# Reading an antibody interface through single substitutions

The target is a bacterial antibiotic biosynthesis monooxygenase.

Target sequence: MTHVLAVSTVTDDGAFWQALKKAYAQLPKGAKWKLAVASKDGGKAVNVLTHDSVHSVREFFEAHAGAHATTEYFEADAANAVGLPR

Starting antibody Fv, numbered sequentially along each chain: VH: QVQLVESGGGVVRPGRSLRLSCAASGFTFSSYSMNWVRQAPGKGLEWVAYINNDGSKKYYRDSVKGRFTISRDDSKNTLYLQMNSLRTEDTAVYYCARNEIPKIMFLFFNLGLDVWGLGTTVTVSS VL: DIVMTQSPLSLSVTPGEPASISCRSSQSSPNGDPSVVVDWYLQKPGHSPQLLIYLITKRASGVPDRFSGSGSGTEYTLKISRVEAEDVGVYYCMQDGIHPYTFGQGTKLEIK

The two are predicted to dock like this:
Amino acid sequence: MTHVLAVSTVTDDGAFWQALKKAYAQLPKGAKWKLAVASKDGGKAVNVLTHDSVHSVREFFEAHAGAHATTEYFEADAANAVGLPR
Amino acid sequence: QVQLVESGGGVVRPGRSLRLSCAASGFTFSSYSMNWVRQAPGKGLEWVAYINNDGSKKYYRDSVKGRFTISRDDSKNTLYLQMNSLRTEDTAVYYCARNEIPKIMFLFFNLGLDVWGLGTTVTVSS
Amino acid sequence: DIVMTQSPLSLSVTPGEPASISCRSSQSSPNGDPSVVVDWYLQKPGHSPQLLIYLITKRASGVPDRFSGSGSGTEYTLKISRVEAEDVGVYYCMQDGIHPYTFGQGTKLEIK
């Protein structure tokens, strides 16, 4: 399982989180949504998901939220993380 | 125990007003979005209005826009529905209902309607 | 507004047998994503509605595991693996992915 850090610059805050609710309802088998947080002004969001690969998370996340944000994806250093749920 | 209790229903003629109240207890009311849902006699459920936790967002079904106003008073743990210019088609049992919230920290989208009141009856007739 | 259409509108089931109710959303979603978020409610005779399933597949607290939800796109299903007498009532789907929230017409479940 790969931890993926999704860092989004959000263009439409309402539509973005509405899309993420739909995405959360349809998580791929074996995927986990570890963290979701937004900046107070709604312009930035950080999401941490686990799945098979960075590619599988990117495909999933872009399919639901890609129209409402520009997102960069990184493999998270989960072994050295502090405060990650689970 | 988590509870919602509606009041303020009654029988009125078309064109009149009523104010419904929903008293909440057993949970932190100010953390939850709230809804009114109605059910005409022998008919299905119909969503009426929504207000988010801090009252900054309100949504209404088209048929009640401009006539109904949803509001909340968190100091009294009470949800309101002001119903003006009532019509016979507004005749229904009115429920207040709470959106559940996610268990994951910092998510701010609403889940299903997990707590419902017993309803209060509004009858609009000539 | 997204229209939710239930099928069947009435269902008569022998105790212990399975039941299945479907709910179809209209295609008013922009952007080519037809998915909605569907909840399921039961209104027992003389009672307020109660939440059964939220987020398409998740059972609400206290709901028996004989109830399950599934679906994607425009088609969503509630299944009861073994119907019991206490399951009698009217079942509603509701979409709460986009405001305004919209209910299906209801499916009345009766025991044969």

Every structure and change in binding described here is a computed prediction, and none has been measured.

## CDR-H3 and CDR-L1

In the computational model, does VH Leu111→Pro tighten or loosen the complex with the target?

Result: It loosens the modelled complex greatly. VH Leu111, in CDR-H3, has no persistent contact with the target, yet with proline there the antibody cannot be placed reliably. Lost contacts do not explain this. Proline restricts the backbone and lacks an amide hydrogen, so it may distort the loop. The starting design remains the incumbent, the best design so far.

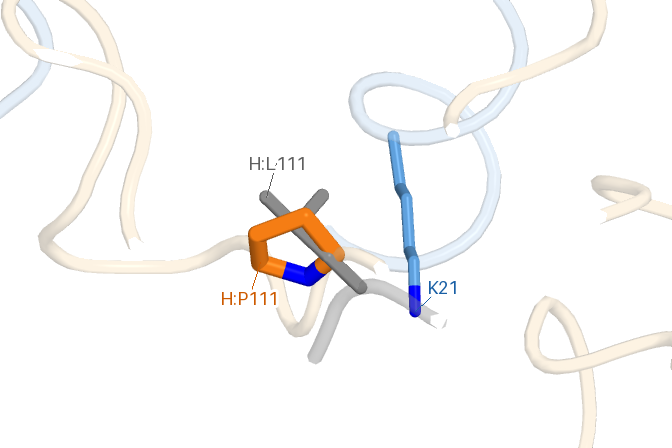
VH Leu111→Pro is shown near target Lys21, with the old side chain in gray, the new one in orange and the target in blue. Only one of the repeated predictions is pictured each time, with dashes for its possible hydrogen bonds; some don't hold up in repeat predictions, and the text doesn't count them.

Is the VH Phe106→Ile mutant worth synthesizing if the goal is tighter binding?

Result: Probably not; predicted binding looks unchanged. The CDR-H3 phenylalanine rests against target Leu35, whereas isoleucine meets neighbouring Ala36, which VH Phe108 now also reaches. One nonpolar contact with this strand seems to stand in for another.

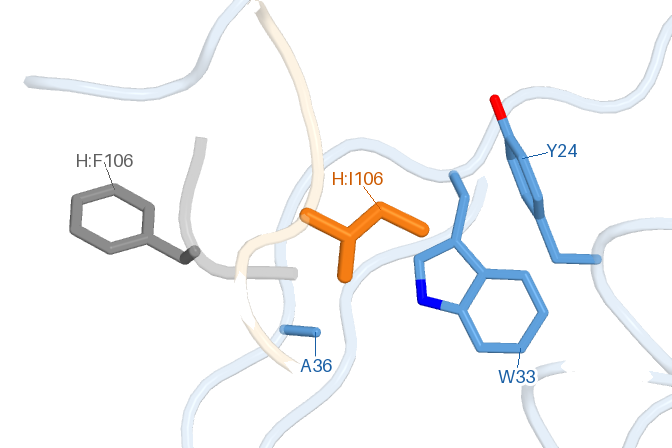
VH Phe106→Ile is shown with target Tyr24, Trp33 and Ala36, the old binder superimposed on the new pose.

Is the VL Ser35→Gln mutant predicted to be the better binder?

Result: No, it is predicted to be comparable. Both residues make a backbone hydrogen bond from CDR-L1 to target Lys22. The longer glutamine also touches and hydrogen-bonds to target Gln26, and VH Phe109 picks up target Leu20. The cost of ordering and desolvating a flexible polar side chain may cancel these additions.

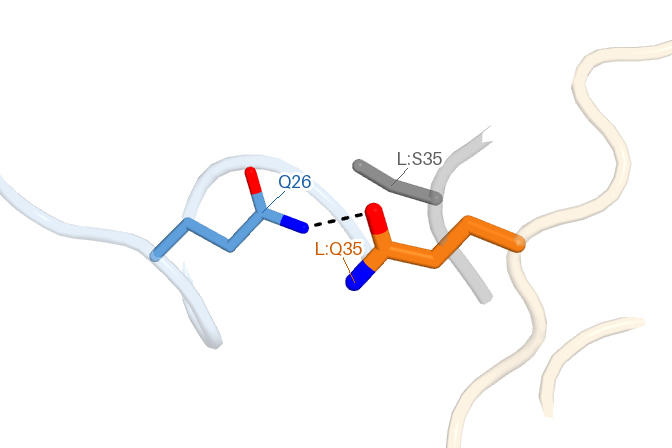
VL Ser35→Gln is shown beside target Gln26.

Does VH Asn110→Asp make the modelled complex tighter or looser?

Result: The modelled complex is tighter, and this mutant becomes the incumbent. The CDR-H3 residue keeps its backbone hydrogen bond to target Lys21, while adjacent VH Phe109 gains contact with target Trp17 and Leu20. Aspartate adds negative charge with little change in shape, which plausibly suits the nearby lysine, although no new salt bridge appears.

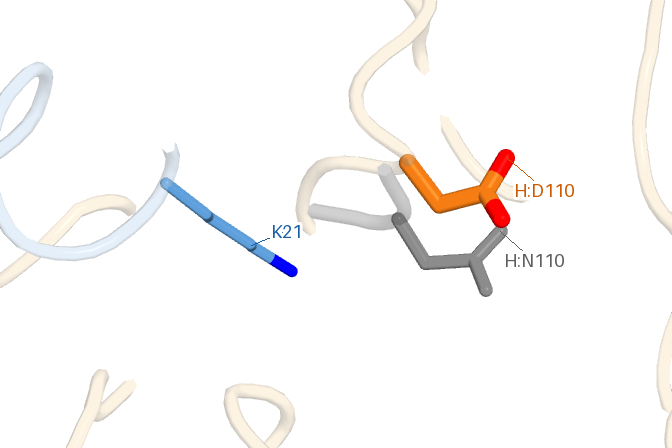
VH Asn110→Asp is shown beside target Lys21.

## The light chain along the target helix

For tighter binding, would VL Val37→Ala be worth making?

Result: No, it is expected to bind far worse. In the incumbent, this CDR-L1 valine lies against target Lys21 and Lys22; with alanine, no dependable binding arrangement emerges. Lysine has a long hydrocarbon stem beneath its charge, and alanine is probably too short to cover those stems.

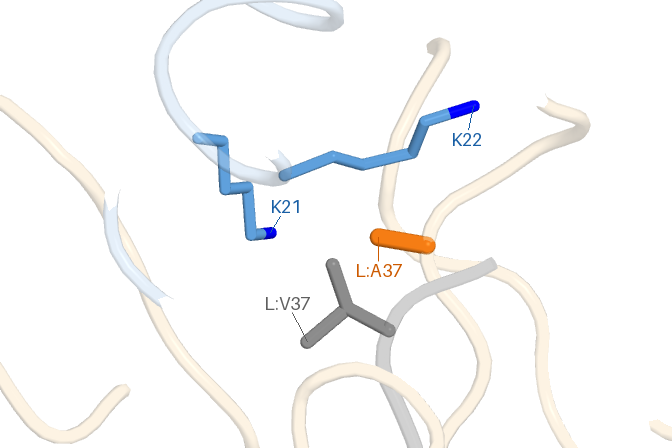
VL Val37→Ala is shown with target Lys21 and Lys22.

Does the prediction favor VL Gly97→Arg over the incumbent?

Result: No, predicted binding is much worse. The CDR-L3 glycine only grazes target Gln18, and the arginine mutant has no credible docked position. A likely reason is that arginine brings a positive charge close to target Lys21 and Lys22.

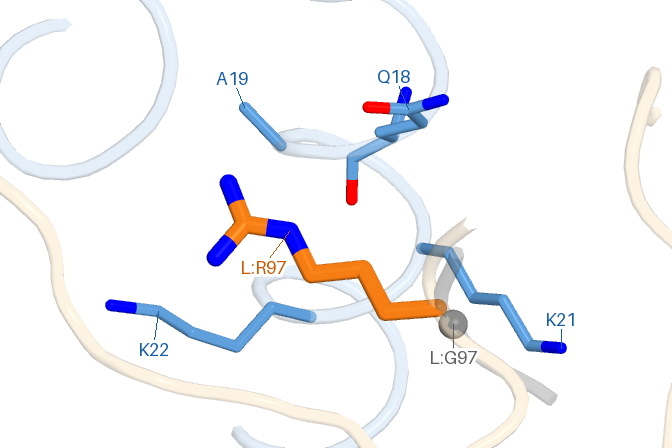
VL Gly97→Arg is shown with target Gln18, Ala19, Lys21 and Lys22.

In the model, does VL Leu55→His strengthen or weaken the complex?

Result: It sharply weakens the predicted complex. The leucine, in CDR-L2, sits against target Tyr24 and Ala25, and with histidine the antibody's placement becomes uncertain. An aromatic ring and a methyl group offer a nonpolar surface that presumably suits leucine better than a polar imidazole.

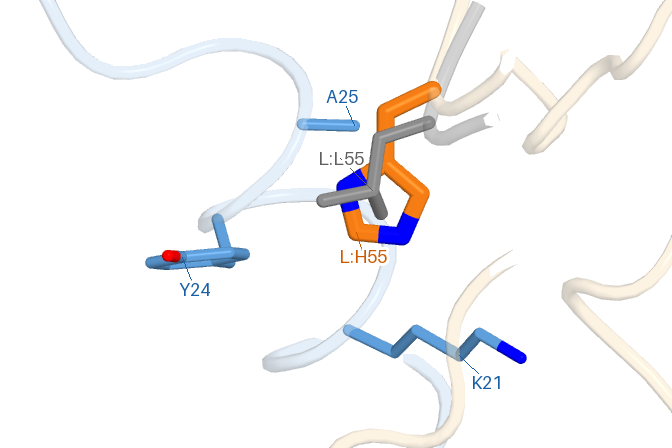
VL Leu55→His is shown with target Lys21, Tyr24 and Ala25.

## Around target Lys21

Is VH Phe109→His a mutant to synthesize for tighter binding?

Result: No, it is predicted to bind far worse. This CDR-H3 phenylalanine nestles among target Trp17, Leu20, Lys21 and Tyr24, along one face of the helix. Histidine keeps a flat ring but yields no trustworthy complex, suggesting that a ring is not enough if it is polar.

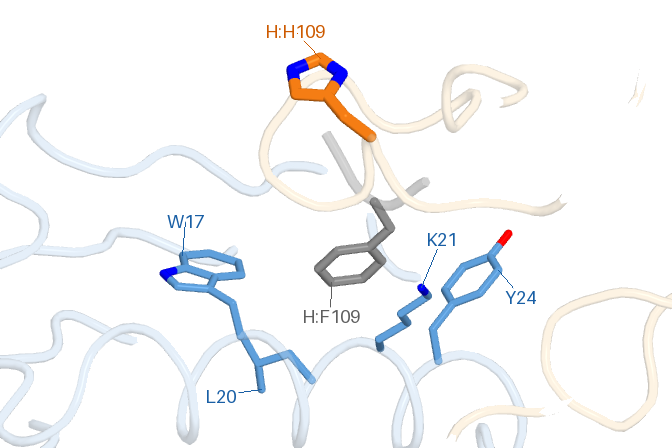
VH Phe109→His is shown among target Trp17, Leu20, Lys21 and Tyr24.

Is VH Phe109→Lys predicted to bind better than the incumbent?

Result: No, it too is predicted to be far worse. The phenylalanine's contacts along the helix give way to an unresolved binding mode. Lysine would put a charge on a largely hydrophobic patch, next to target Lys21, and both burial and repulsion could count against it.

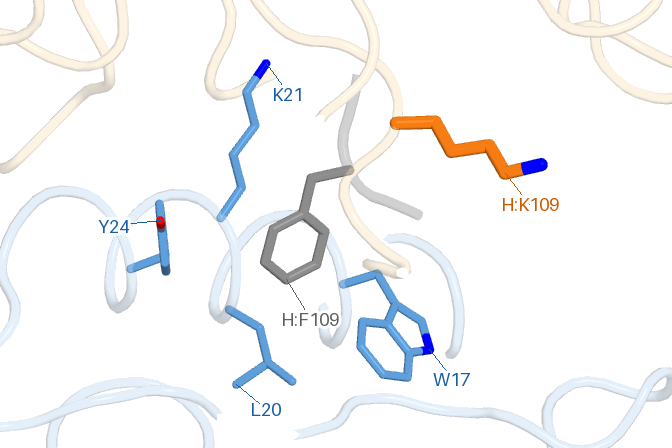
VH Phe109→Lys is shown among target Trp17, Leu20, Lys21 and Tyr24.

Does VL Asp96→Trp tighten or loosen the computed complex?

Result: It loosens the computed complex severely. The CDR-L3 aspartate holds target Lys21 through a salt bridge and a backbone hydrogen bond, whereas the tryptophan mutant finds no reliable fit. Loss of the charge pair is a likely cause, though this substitution cannot separate that from the added bulk.

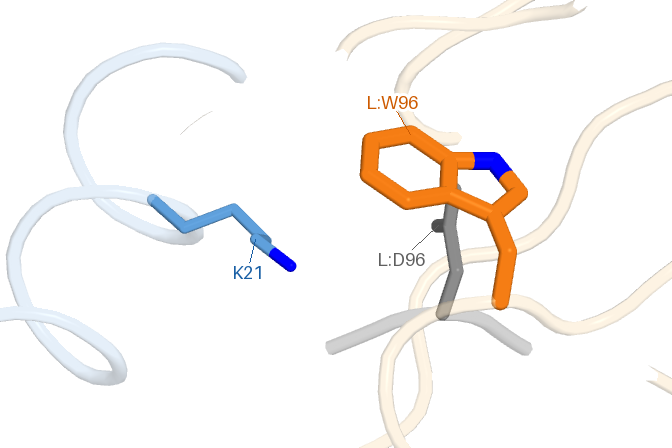
VL Asp96→Trp is shown beside target Lys21.

Would VH Phe109→Met repay synthesis if tighter binding is the aim?

Result: Probably not; computed binding is about the same. Methionine keeps the contacts with target Lys21 and Tyr24 but gives up Trp17 and Leu20. Set beside histidine and lysine, it suggests that this position needs a sizeable hydrophobic side chain, which need not be aromatic.

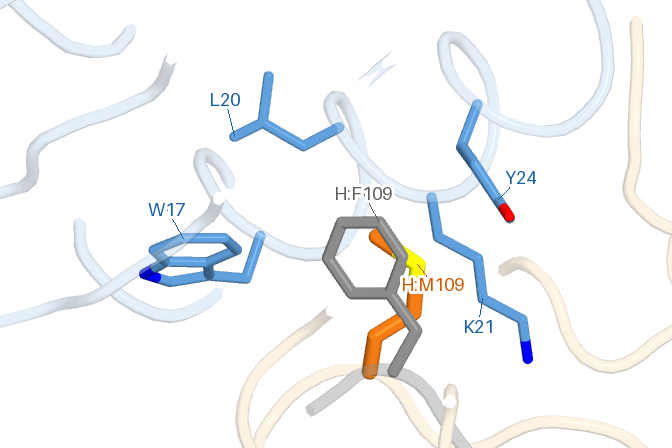
VH Phe109→Met is shown among target Trp17, Leu20, Lys21 and Tyr24.

## The middle of CDR-H3

Is VH Leu107→Ile the better binder in the prediction?

Result: No, the two are predicted to be comparable. In the incumbent, leucine leans on target Tyr24; isoleucine leans on target Trp33 instead. The isomers trade one aromatic partner for another with no evident advantage.

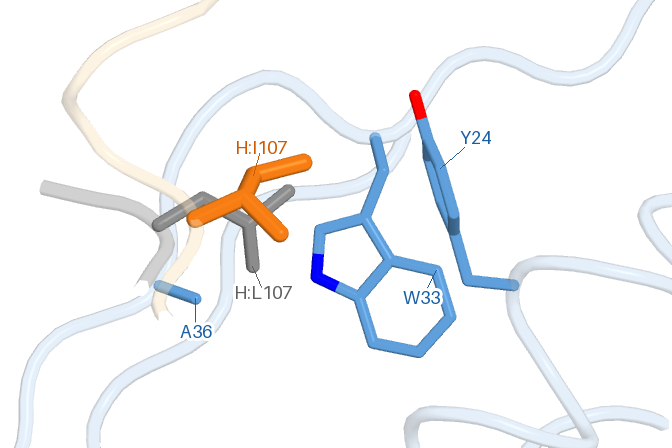
VH Leu107→Ile is shown with target Tyr24, Trp33 and Ala36.

In the model, does VH Leu107→Gly tighten or loosen the complex?

Result: It tightens the modelled complex and joins VH Asp110 in the incumbent. Glycine gives up the contact with target Tyr24 and has no lasting partner, while VH Phe109 loses target Trp17 and Leu20. The gains lie in the light chain: VL Val36 forms a backbone hydrogen bond to target Lys22, framework residue VL Tyr76 hydrogen-bonds to the same lysine, and VL Leu55 reaches target Lys21. A smaller, more flexible residue may let the whole Fv settle differently, as neither leucine nor isoleucine allows.

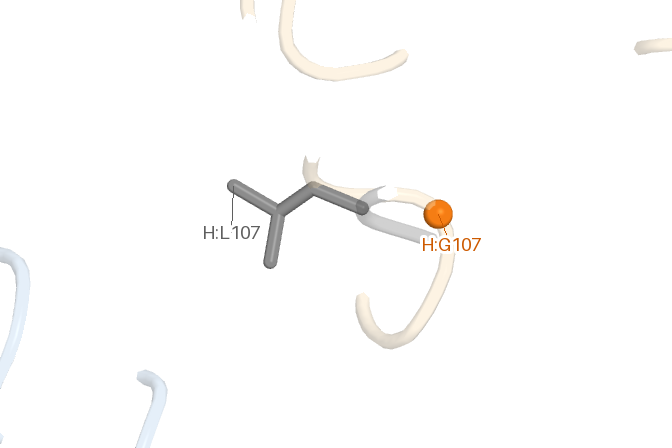
VH Leu107→Gly is shown with the old binder superimposed on the new pose and no target residue near enough to draw.

## CDR-L3 beside the helix

Is VL Gly97→Leu worth making in pursuit of tighter binding?

Result: Probably not; binding is predicted to stay level. Where glycine skims target Gln18 and Lys21, leucine presses against both and against Lys22. Target Lys22 gains a salt bridge with VL Asp33 and a backbone hydrogen bond with VL Ser35, and VH Ile104 meets target Pro85, but the light-chain contacts that came with VH Gly107 disappear. Since leucine fits, arginine's failure here probably reflects its charge or greater reach.

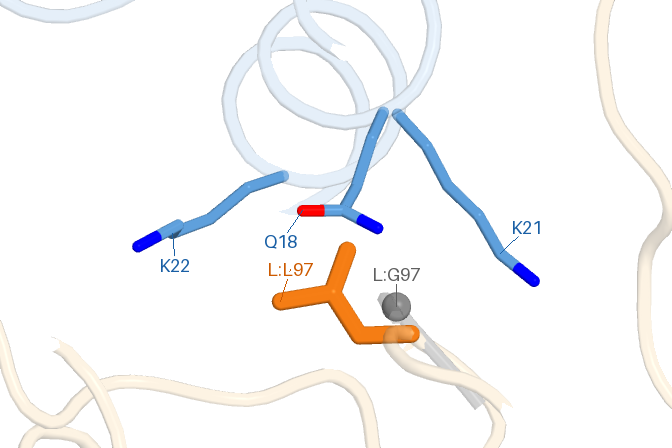
VL Gly97→Leu is shown with target Gln18, Lys21 and Lys22.

## CDR-H3 and the target strand

Is VH Met105→Asp predicted to outperform the incumbent?

Result: No, predicted binding is similar. Methionine touches target Trp33, whereas aspartate makes no consistent contact. Meanwhile VH Pro102 meets target Tyr24 and VH Phe109 recovers target Trp17 and Leu20, which may offset the loss.

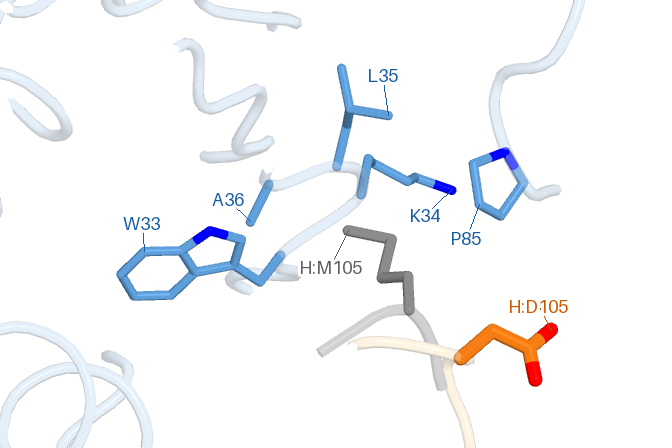
VH Met105→Asp is shown with target Trp33, Lys34, Leu35, Ala36 and Pro85.

Does VH Ile104→Asp leave the modelled complex tighter or looser?

Result: It is predicted to be tighter, and the substitution is carried into the incumbent. Isoleucine only brushes target Tyr24, and aspartate has similarly faint contact with Tyr24, Trp33 and Pro85. The larger changes are nearby. The backbone of VH Phe106 now hydrogen-bonds to that of target Lys34 and Ala36, and VH Pro102 rests on target Tyr24, while VH Phe108 releases target Trp17, Ala36 and Val37. Aspartate may favor a loop shape that pairs with the target strand.

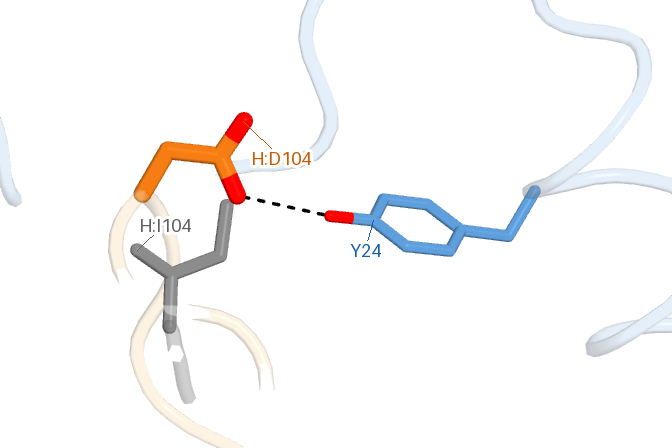
VH Ile104→Asp is shown near target Tyr24.

If the goal is tighter binding, should VH Met105→Tyr be synthesized?

Result: No, it is expected to bind worse. In the current incumbent, methionine fits against target Tyr24, Trp33, Lys34 and Ala36; tyrosine makes only glancing contact with Trp33 and Lys34. VH Phe109 also loses target Trp33 and VH Leu111 loses target Tyr24, although VH Phe108 regains target Trp17. The rigid ring probably cannot follow this surface as methionine does. Aspartate was tolerated here, but it is smaller and was tried when methionine was less engaged.

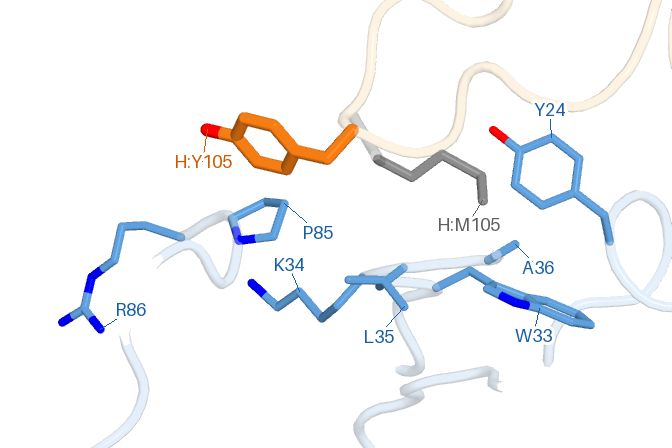
VH Met105→Tyr is shown with target Tyr24, Trp33, Lys34, Leu35, Ala36, Pro85 and Arg86.

## The whole interface

The best design overall is VH Ile104→Asp + VH Leu107→Gly + VH Asn110→Asp. It is predicted to bind far better than the starting design, and its interface is modelled with confidence.

Final sequence: VH: QVQLVESGGGVVRPGRSLRLSCAASGFTFSSYSMNWVRQAPGKGLEWVAYINNDGSKKYYRDSVKGRFTISRDDSKNTLYLQMNSLRTEDTAVYYCARNEIPKDMFGFFDLGLDVWGLGTTVTVSS VL: DIVMTQSPLSLSVTPGEPASISCRSSQSSPNGDPSVVVDWYLQKPGHSPQLLIYLITKRASGVPDRFSGSGSGTEYTLKISRVEAEDVGVYYCMQDGIHPYTFGQGTKLEIK

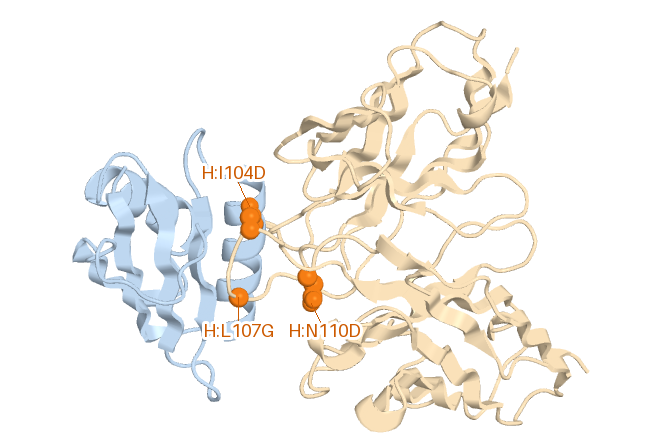
The whole final complex is shown with the target in pale blue, the binder in pale orange and the side chains that differ from the start as orange spheres.

What, then, does this target want from a binder? Along its helix, the predictions favor hydrophobic cover: phenylalanine or methionine at VH 109 against the face bearing target Lys21 and Tyr24, leucine at VL 55 against Tyr24 and Ala25, and valine at VL 37 against the lysines. They also favor acidic residues near target Lys21, with VL Asp96 supplying the salt bridge and VH Asp110 close by. Further salt bridges join VH Asp54 to target Lys40 and VH Lys57 to target Asp13, though no mutant tests them.

At the target strand, the favored design pairs the backbone of VH Phe106 with target Lys34 and Ala36, beside a flexible methionine at VH 105. Aspartate at VH 104 and glycine at VH 107 appear to help indirectly, through how the loop and the Fv sit.

The predictions argue against polar or charged replacements at VH 109, histidine at VL 55, arginine at VL 97, shrinking VL Val37, trading VL Asp96 for bulk, proline at VH 111 and tyrosine at VH 105. Nor do they reward added contact for its own sake: larger side chains at VL 35 and VL 97 can touch more of the target without improving predicted binding.